The target is an ArsR family transcriptional regulator from Aeropyrum: MGSTPDSIAGKEEGIVEEEGVMYVRGYRHIAKVAHALANETRTRIIELLADGPKTLDELSEVLGQSKANISSQIRKLEEIGIVVPRYQPGDRGIRKTVELRARRIVLMLE

The starting binder is a 114-residue nanobody, numbered sequentially along its chain: QVQLQESGGGLVQAGGSLRLSCAASGSTGSFDAMGWYRQAPGKQREFVAISEEGETAYAGSVKGRFTISRDNAKNTVYLQMNSLEPEDTAVYYCNVADESDSYWGQGTQVTVSA

Modelled complex:
């Protein structure tokens, strides 16, 4: 029983994340989000991140693609705010990980 | 090639302070995250502190006593260690990371006597 964020409930255009739900209103923002998701590699990345944060090495290995390509795809997802890159301390030192910021996207067509 | 040089270690009495520095050289870029680990004799290397884009985090055992800071123009990270205890005795390692990799310094010895 979640509520729509105040800015989106007031019909302001934008992209707002609250409690793992990304609310998108306005044709430009909807198009931007749709463009970011319209790629099979990026949607597979999102699917893999649903189980928890992953390093670039982990994503590269599972997807069979270079770290450079994975990094480029992550940046495109970061631009719409659906993922968050983080540097986390690990057993073998500081590593860049990526995690989902939102698990649901609500496109508000009205 | 990235080279990291730690300095500022030494011998200090319990309750004392030390300030560690780690300067990066041989790199044309900056690092997204910089931090410190330590390794006491016979123990595994453990996380101490990390600084990333204005945010910091600390291991529980040092929180409130240690402060990490950085000077991005000099590619240098610092660790101010106050209220030192004998259990803080360890080799302290600088660890920095960019998009591709992380890099380690050679370490500086910190010894806290009772």
């Amino acid at each position: 029983m979640g509520s729509t964020p105040d800015s989106i409930a007031g019909k302001e255009e934008g992209i707002v994340e609250e409690e793992g739900v990304m609310y998108v209103r306005g044709y430009r923002h909807i198009a931007k989000v749709a463009h970011a998701l319209a790629n099979e590699t990026r949607t597979r990345i999102i699917e893999l991140l649903a189980d928890g944060p992953k390093t670039l090495d982990e994503l590269s290995e599972v997807l069979g693609q270079s770290k450079a390509n994975i990094s480029s795809q992550i940046r495109k997802l970061e631009e719409i705010g659906i993922v968050v890159p983080r540097y986390q301390p690990g057993d073998r030192g500081i590593r860049k990980t990526v995690e989902l910021r939102a698990r649901r996207i609500v496109l508000m067509l009205e | 090639q990235v080279q990291l040089q730690e300095s500022g270690g030494g011998l200090v009495q319990a309750g004392g302070s030390l300030r560690l520095s780690c300067a990066a050289s041989g790199s044309t870029g900056s690092f997204d995250a910089m931090g410190w680990y330590r390794q006491a004799p016979g123990k595994q290397r453990e996380f101490v502190a990390i600084s990333e884009e204005g945010e910091t985090a600390y291991a529980g055992s040092v929180k409130g006593r240690f402060t990490i800071s950085r000077d991005n123009a000099k590619n240098t990270v610092y660790l101010q260690m106050n209220s030192l205890e004998p259990e803080d005795t360890a080799v302290y390692y600088c660890n920095v990371a960019d998009e591709s990799d992380s890099y380690w310094g050679q370490g500086t010895q910190v010894t806290v006597s009772a």

The site centres on a target strand, loop and strand running through Tyr87, Pro89, Gly90, Gly93 and Ile94, with Lys67 on a nearby helix. The binder meets it with all three CDRs and with framework residues Tyr37, Phe47 and Trp104. All structures here are predicted, and every outcome is computed from them rather than measured.

## Round 1: positions 95 and 98

The binder with N95F/D98L is predicted to be far weaker than the starting design. In CDR3, Asn95 hydrogen-bonds to the backbone of target Ile94, and the Asp98 backbone bonds to target Tyr87. Phenylalanine cannot make the first bond, but the variant has no reliable pose, so neither substitution can be singled out.

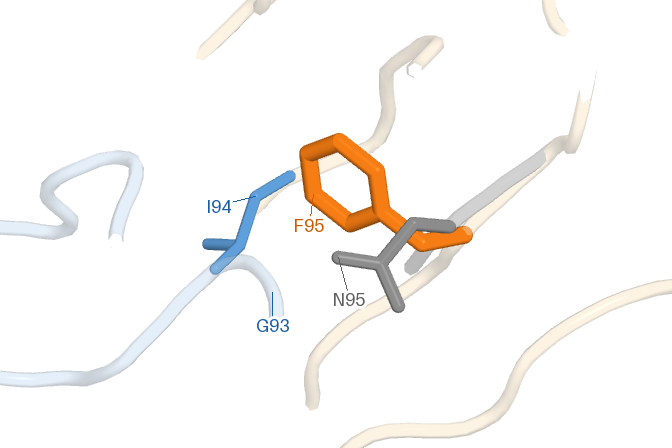
N95F laid onto the earlier pose beside target Gly93 and Ile94, with the old side chain gray, the new one orange and target residues blue. These views use one predicted model apiece and draw its polar contacts as dashes; only those that persist from model to model count as bonds in the text.

## Round 2: position 100

The S100L variant is predicted to engage the target more strongly than the starting design. Leucine keeps this CDR3 position's backbone hydrogen bond to target Lys67 and adds packing against Lys67 and Ala68, while binder Asp101 gains a salt bridge to Lys67. The larger, nonpolar side chain probably helps seat the loop on the helix. S100L enters the working design.

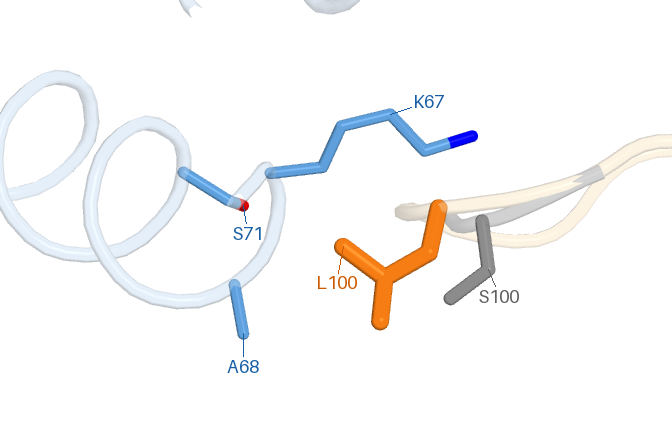
S100L with target Lys67, Ala68 and Ser71.

## Round 3: position 50

I50V brings no real change in predicted binding. In CDR2, Ile50 packs against target Tyr87 and Ile94, whereas the shorter valine reaches only Ile94. Losing one methyl group appears tolerable, but the working design keeps isoleucine.

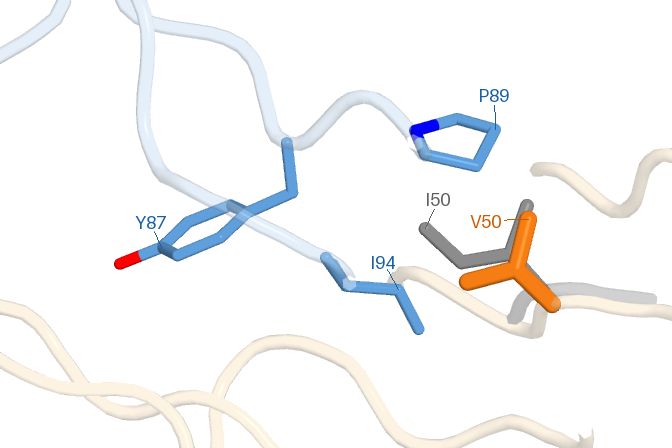
I50V with target Tyr87, Pro89 and Ile94.

## Round 4: positions 50, 52 and 100

Predicted affinity after I50E/E52D/L100R falls sharply, and no dependable pose emerges. Binder Ile50 and Leu100 both supplied nonpolar packing, and Glu52 bonded to the backbone of target Tyr87. A carboxylate near target Ile94, a shorter reach at 52 and a positive charge near target Lys67 are all plausible costs.

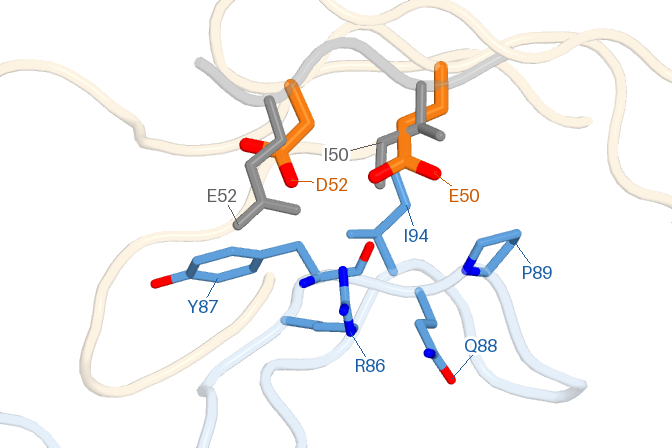
I50E/E52D with target Arg86, Tyr87, Gln88, Pro89 and Ile94.

## Round 5: positions 32, 35 and 98

With D32T/G35F/D98R, the binder is a far weaker predicted hit than the working design. Asp32 in CDR1 hydrogen-bonded to and packed on target Tyr87, while Gly35 and Asp98 only grazed target Ile94 and Tyr87, respectively. A ring replacing glycine could crowd the interface, though the model cannot place this variant well enough to tell.

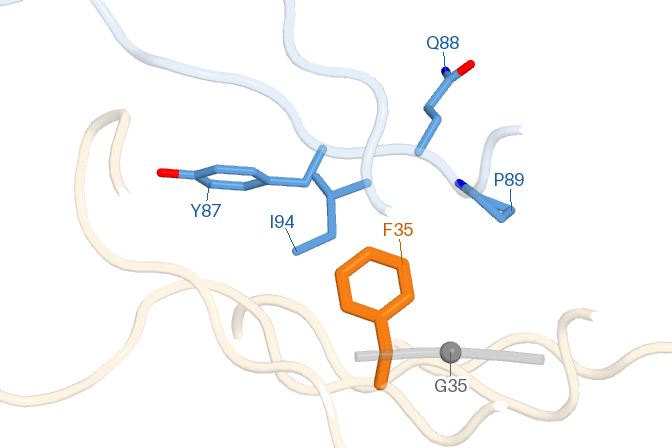
G35F with target Tyr87, Gln88, Pro89 and Ile94.

## Round 6: position 35

The G35L variant is expected to engage the target far less strongly than the working design. Leucine packs on target Ile94, but binder Ile50 loses that same partner and Leu100 stops packing on target Lys67. The added bulk seems to displace existing contacts, so Gly35 stays.

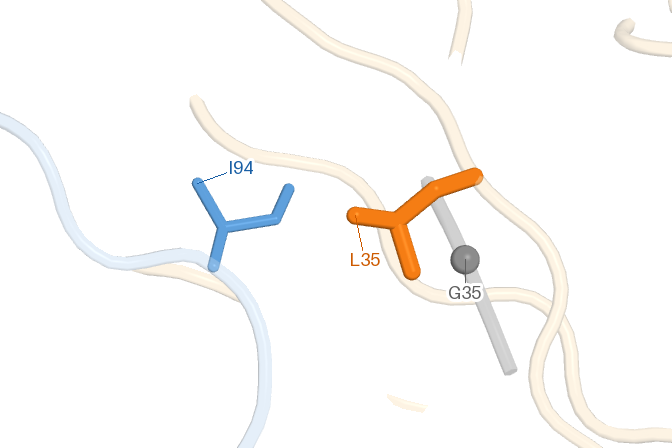
G35L with target Ile94.

## Round 7: positions 95 and 102

N95R/S102G is a large predicted regression, with no trustworthy pose. Arginine is much longer than Asn95 and may not reproduce its bond to the target Ile94 backbone. Binder Ser102 only brushed target Arg92 and Ile94, but glycine there could also loosen CDR3.

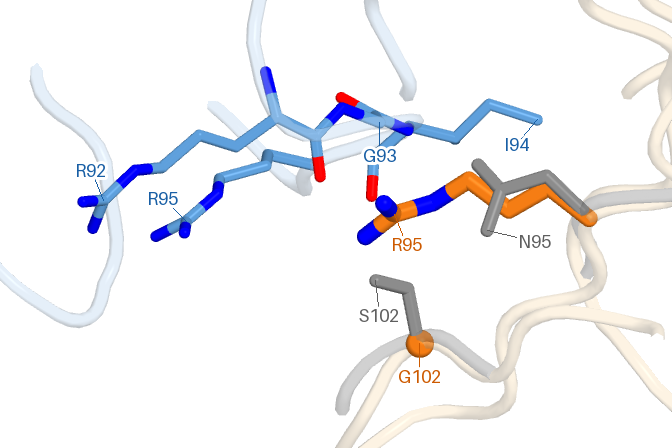
N95R/S102G laid onto the earlier pose, with target Arg92, Gly93, Ile94 and Arg95.

## Round 8: positions 32 and 102

Predicted affinity improves with D32P/S102Q. Proline gives up the hydrogen bond from Asp32 to target Tyr87 but still packs on the ring. Gln102 reaches further than serine, bonding to the backbone of target Arg92 and packing on Gly93, and binder Glu99 gains a backbone bond to target Lys96. An amide suits exposed backbone, although its contribution is not isolated. Both substitutions join the working design.

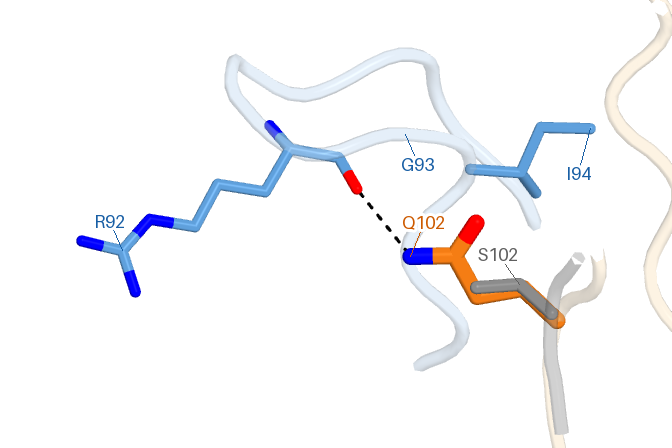
S102Q with target Arg92, Gly93 and Ile94.

## Round 9: positions 32 and 95

The binder with P32T/N95Q is predicted to be far weaker than the working design, and its pose is unresolved. Glutamine keeps the amide of Asn95 but adds a carbon, perhaps overshooting the target Ile94 backbone. Replacing Pro32, which packed on target Tyr87, could also be responsible.

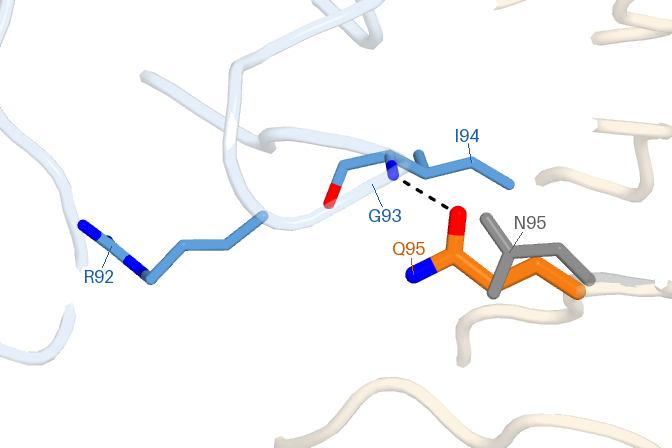
N95Q with target Arg92, Gly93 and Ile94.

## Round 10: positions 30, 52 and 56

The S30G/E52V/T56P variant engages the target more strongly than the working design in the prediction. Binder Glu52 by now only packs on target Tyr87, and valine keeps that contact without a charge. Positions 30 and 56 make no lasting target contact before or after, so the contacts do not explain the gain. All three are carried forward.

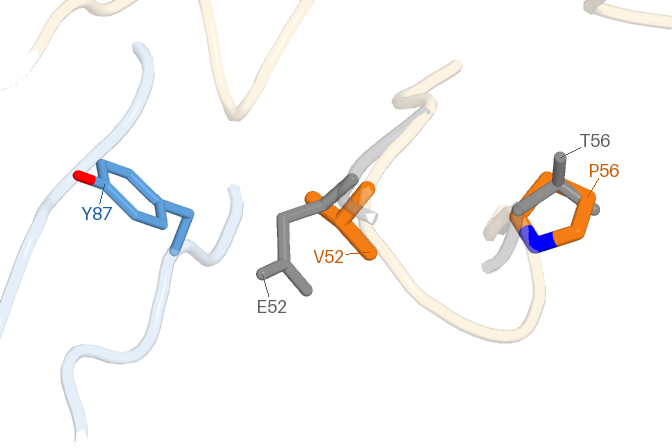
E52V/T56P with target Tyr87.

## Round 11: positions 97 and 98

A97E/D98Y is a large step back in modelled binding. Binder Ala97 packs on target Tyr87 and Ile94; glutamate retains only Ile94, and Tyr98 finds no steady partner. Binder Glu99 and Asp101 lose their salt bridges to target Arg75 and Lys67, and Glu99 its backbone bond to Lys96. This suggests that the larger side chains shift CDR3.

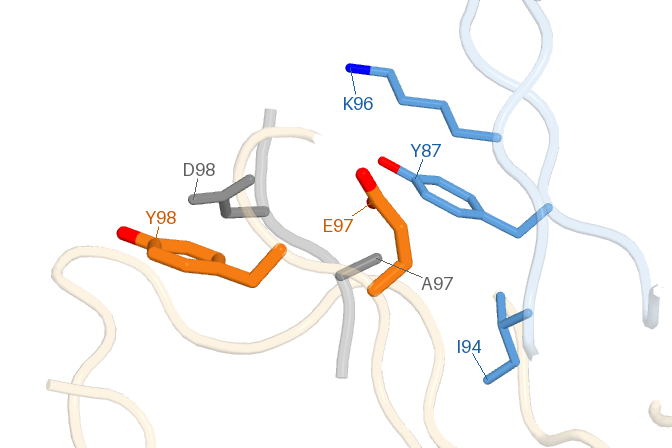
A97E/D98Y with target Tyr87, Ile94 and Lys96.

## Round 12: position 97

Predicted affinity after A97S is essentially unchanged. Serine packs on target Tyr87 and Ile94 just as alanine does, so this spot seems to accept a hydroxyl on a small side chain. The working design retains Ala97.

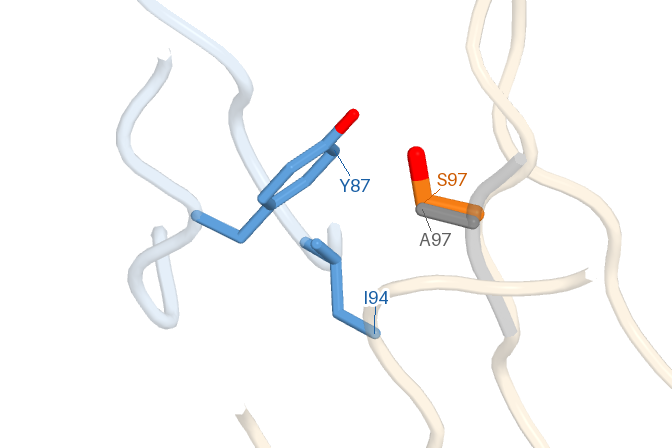
A97S with target Tyr87 and Ile94.

## Round 13: positions 34, 99 and 100

With M34I/E99I/L100W, the binder is a much weaker predicted hit. Position 34 still only grazes target Ile94. Ile99 trades the Arg75 salt bridge and Lys96 backbone bond for packing on target Leu56, Ile74 and Pro85 and backbone bonds to Ser71 and Tyr87. Trp100 packs on target Ser72 and Arg75, where leucine by now makes only light contacts.

Despite these and other new contacts, binder Ala97 leaves target Tyr87, Asp101 leaves Lys67, and Gln102 loses its bond to Arg92. CDR3 appears to rearrange at a net cost.

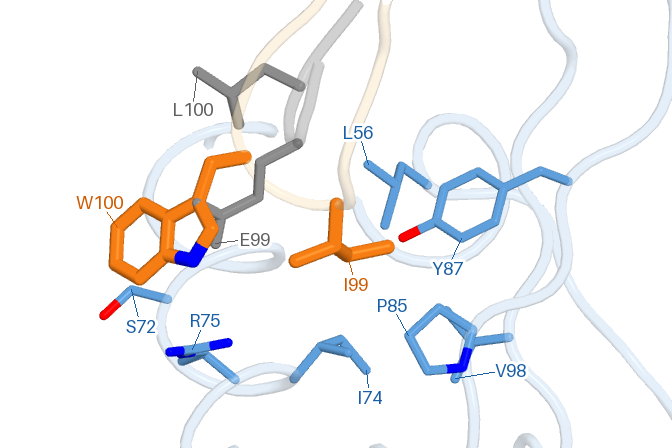
E99I/L100W with target Leu56, Ser72, Ile74, Arg75, Pro85, Tyr87 and Val98.

## Round 14: positions 28, 54 and 101

The T28A/G54E/D101G variant is predicted to engage the target about as strongly as the working design, and is not adopted. Binder positions 28 and 54 have no steady target contact either way. Gly101 removes the salt bridge to target Lys67, which therefore looks dispensable unless the other substitutions compensate.

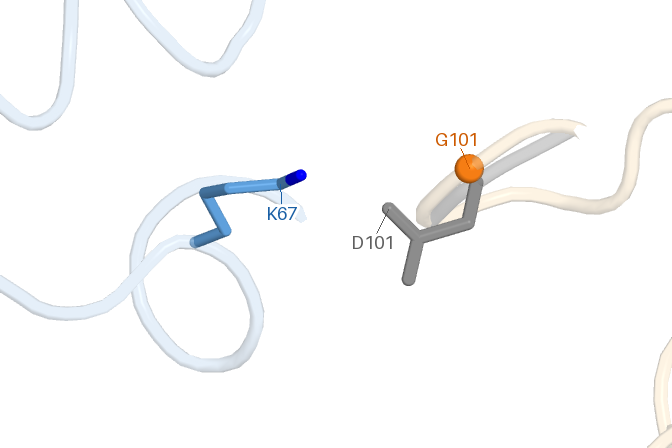
D101G with target Lys67.

## Round 15: position 35

G35I is a predicted regression from the working design. Isoleucine packs on target Pro89 and Ile94, but binder Ile50 loses Ile94 and Val52 loses Tyr87. As with leucine, a side chain here seems to gain its contacts at the expense of CDR2.

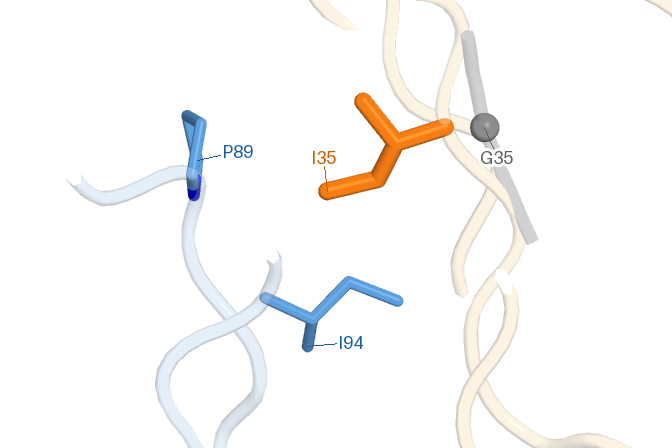
G35I with target Pro89 and Ile94.

## Round 16: positions 96 and 100

Computed affinity after V96T/L100K is greatly reduced. Binder position 96 still only brushes target Ile94, and Lys100 only grazes target Lys67. Binder Glu99 swaps its backbone bond to target Lys96 for a salt bridge and packs on Leu56, but Ala97 loses Tyr87 and Asp101 loses Lys67. Repulsion between the lysines may contribute, as may a more polar residue at 96.

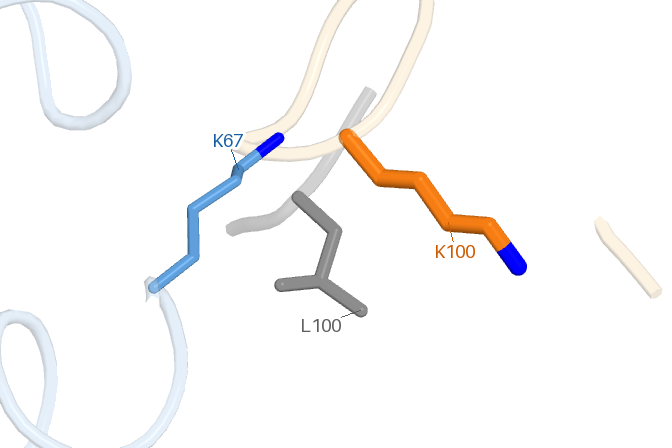
L100K with target Lys67, the old binder laid onto the new pose.

## Round 17: positions 95 and 100

The binder with N95K/L100F is predicted to be far weaker than the working design. Lys95 still packs on target Ile94 but lacks asparagine's bond to its backbone. Phe100 gains packing on target Ala68 and Ser71, while binder Gln102 moves from Arg92 and Gly93 to Ile94, and Ile50 loses Gln88. A weakened grip on the target loop may explain the drop, though neither substitution is isolated.

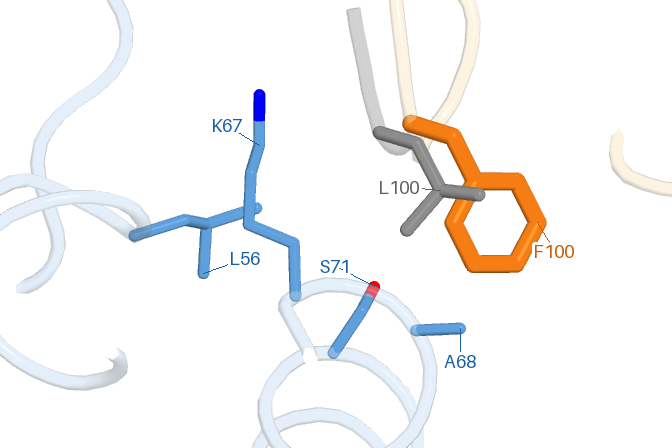
L100F with target Leu56, Lys67, Ala68 and Ser71.

## What the target asks of a binder

The best design carries S30G/D32P/E52V/T56P/S100L/S102Q. It has a confidently modelled interface and is predicted to bind far better than the start: QVQLQESGGGLVQAGGSLRLSCAASGSTGGFPAMGWYRQAPGKQREFVAISVEGEPAYAGSVKGRFTISRDNAKNTVYLQMNSLEPEDTAVYYCNVADELDQYWGQGTQVTVSA

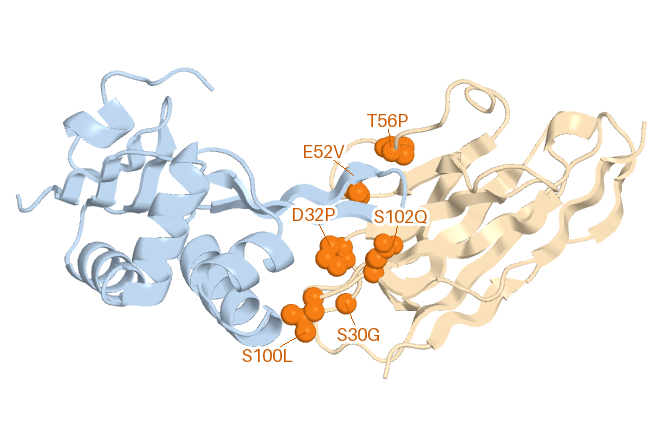
The final complex, with the target pale blue, the binder pale orange and side chains that differ from the start as orange spheres.

The predictions favor compact, mostly nonpolar side chains around target Tyr87, Pro89 and Ile94. Binder Pro32, Ala33, Phe47, Ile50, Val52 and Ala97 form this surface, with valine tolerated at 50 and serine at 97. Position 35 is best left as glycine, since leucine and isoleucine each lower predicted binding on their own.

Along the target backbone from Gly90 to Ile94, the models favor well-placed hydrogen-bonding groups: binder Tyr37, Asn95 and Gln102, with Trp104 packing on target Gly93. Every variant replacing Asn95 or Asp98 fares far worse, though always with other substitutions present.

On the helical side, the predictions favor leucine at binder position 100 and keeping Glu99 opposite target Arg75, while the Asp101 salt bridge appears optional. Positive or aromatic residues at 100 occur only in combinations with much weaker predicted binding. Above all, the models disfavor bulk that gains a local contact while pulling neighbouring residues off the target.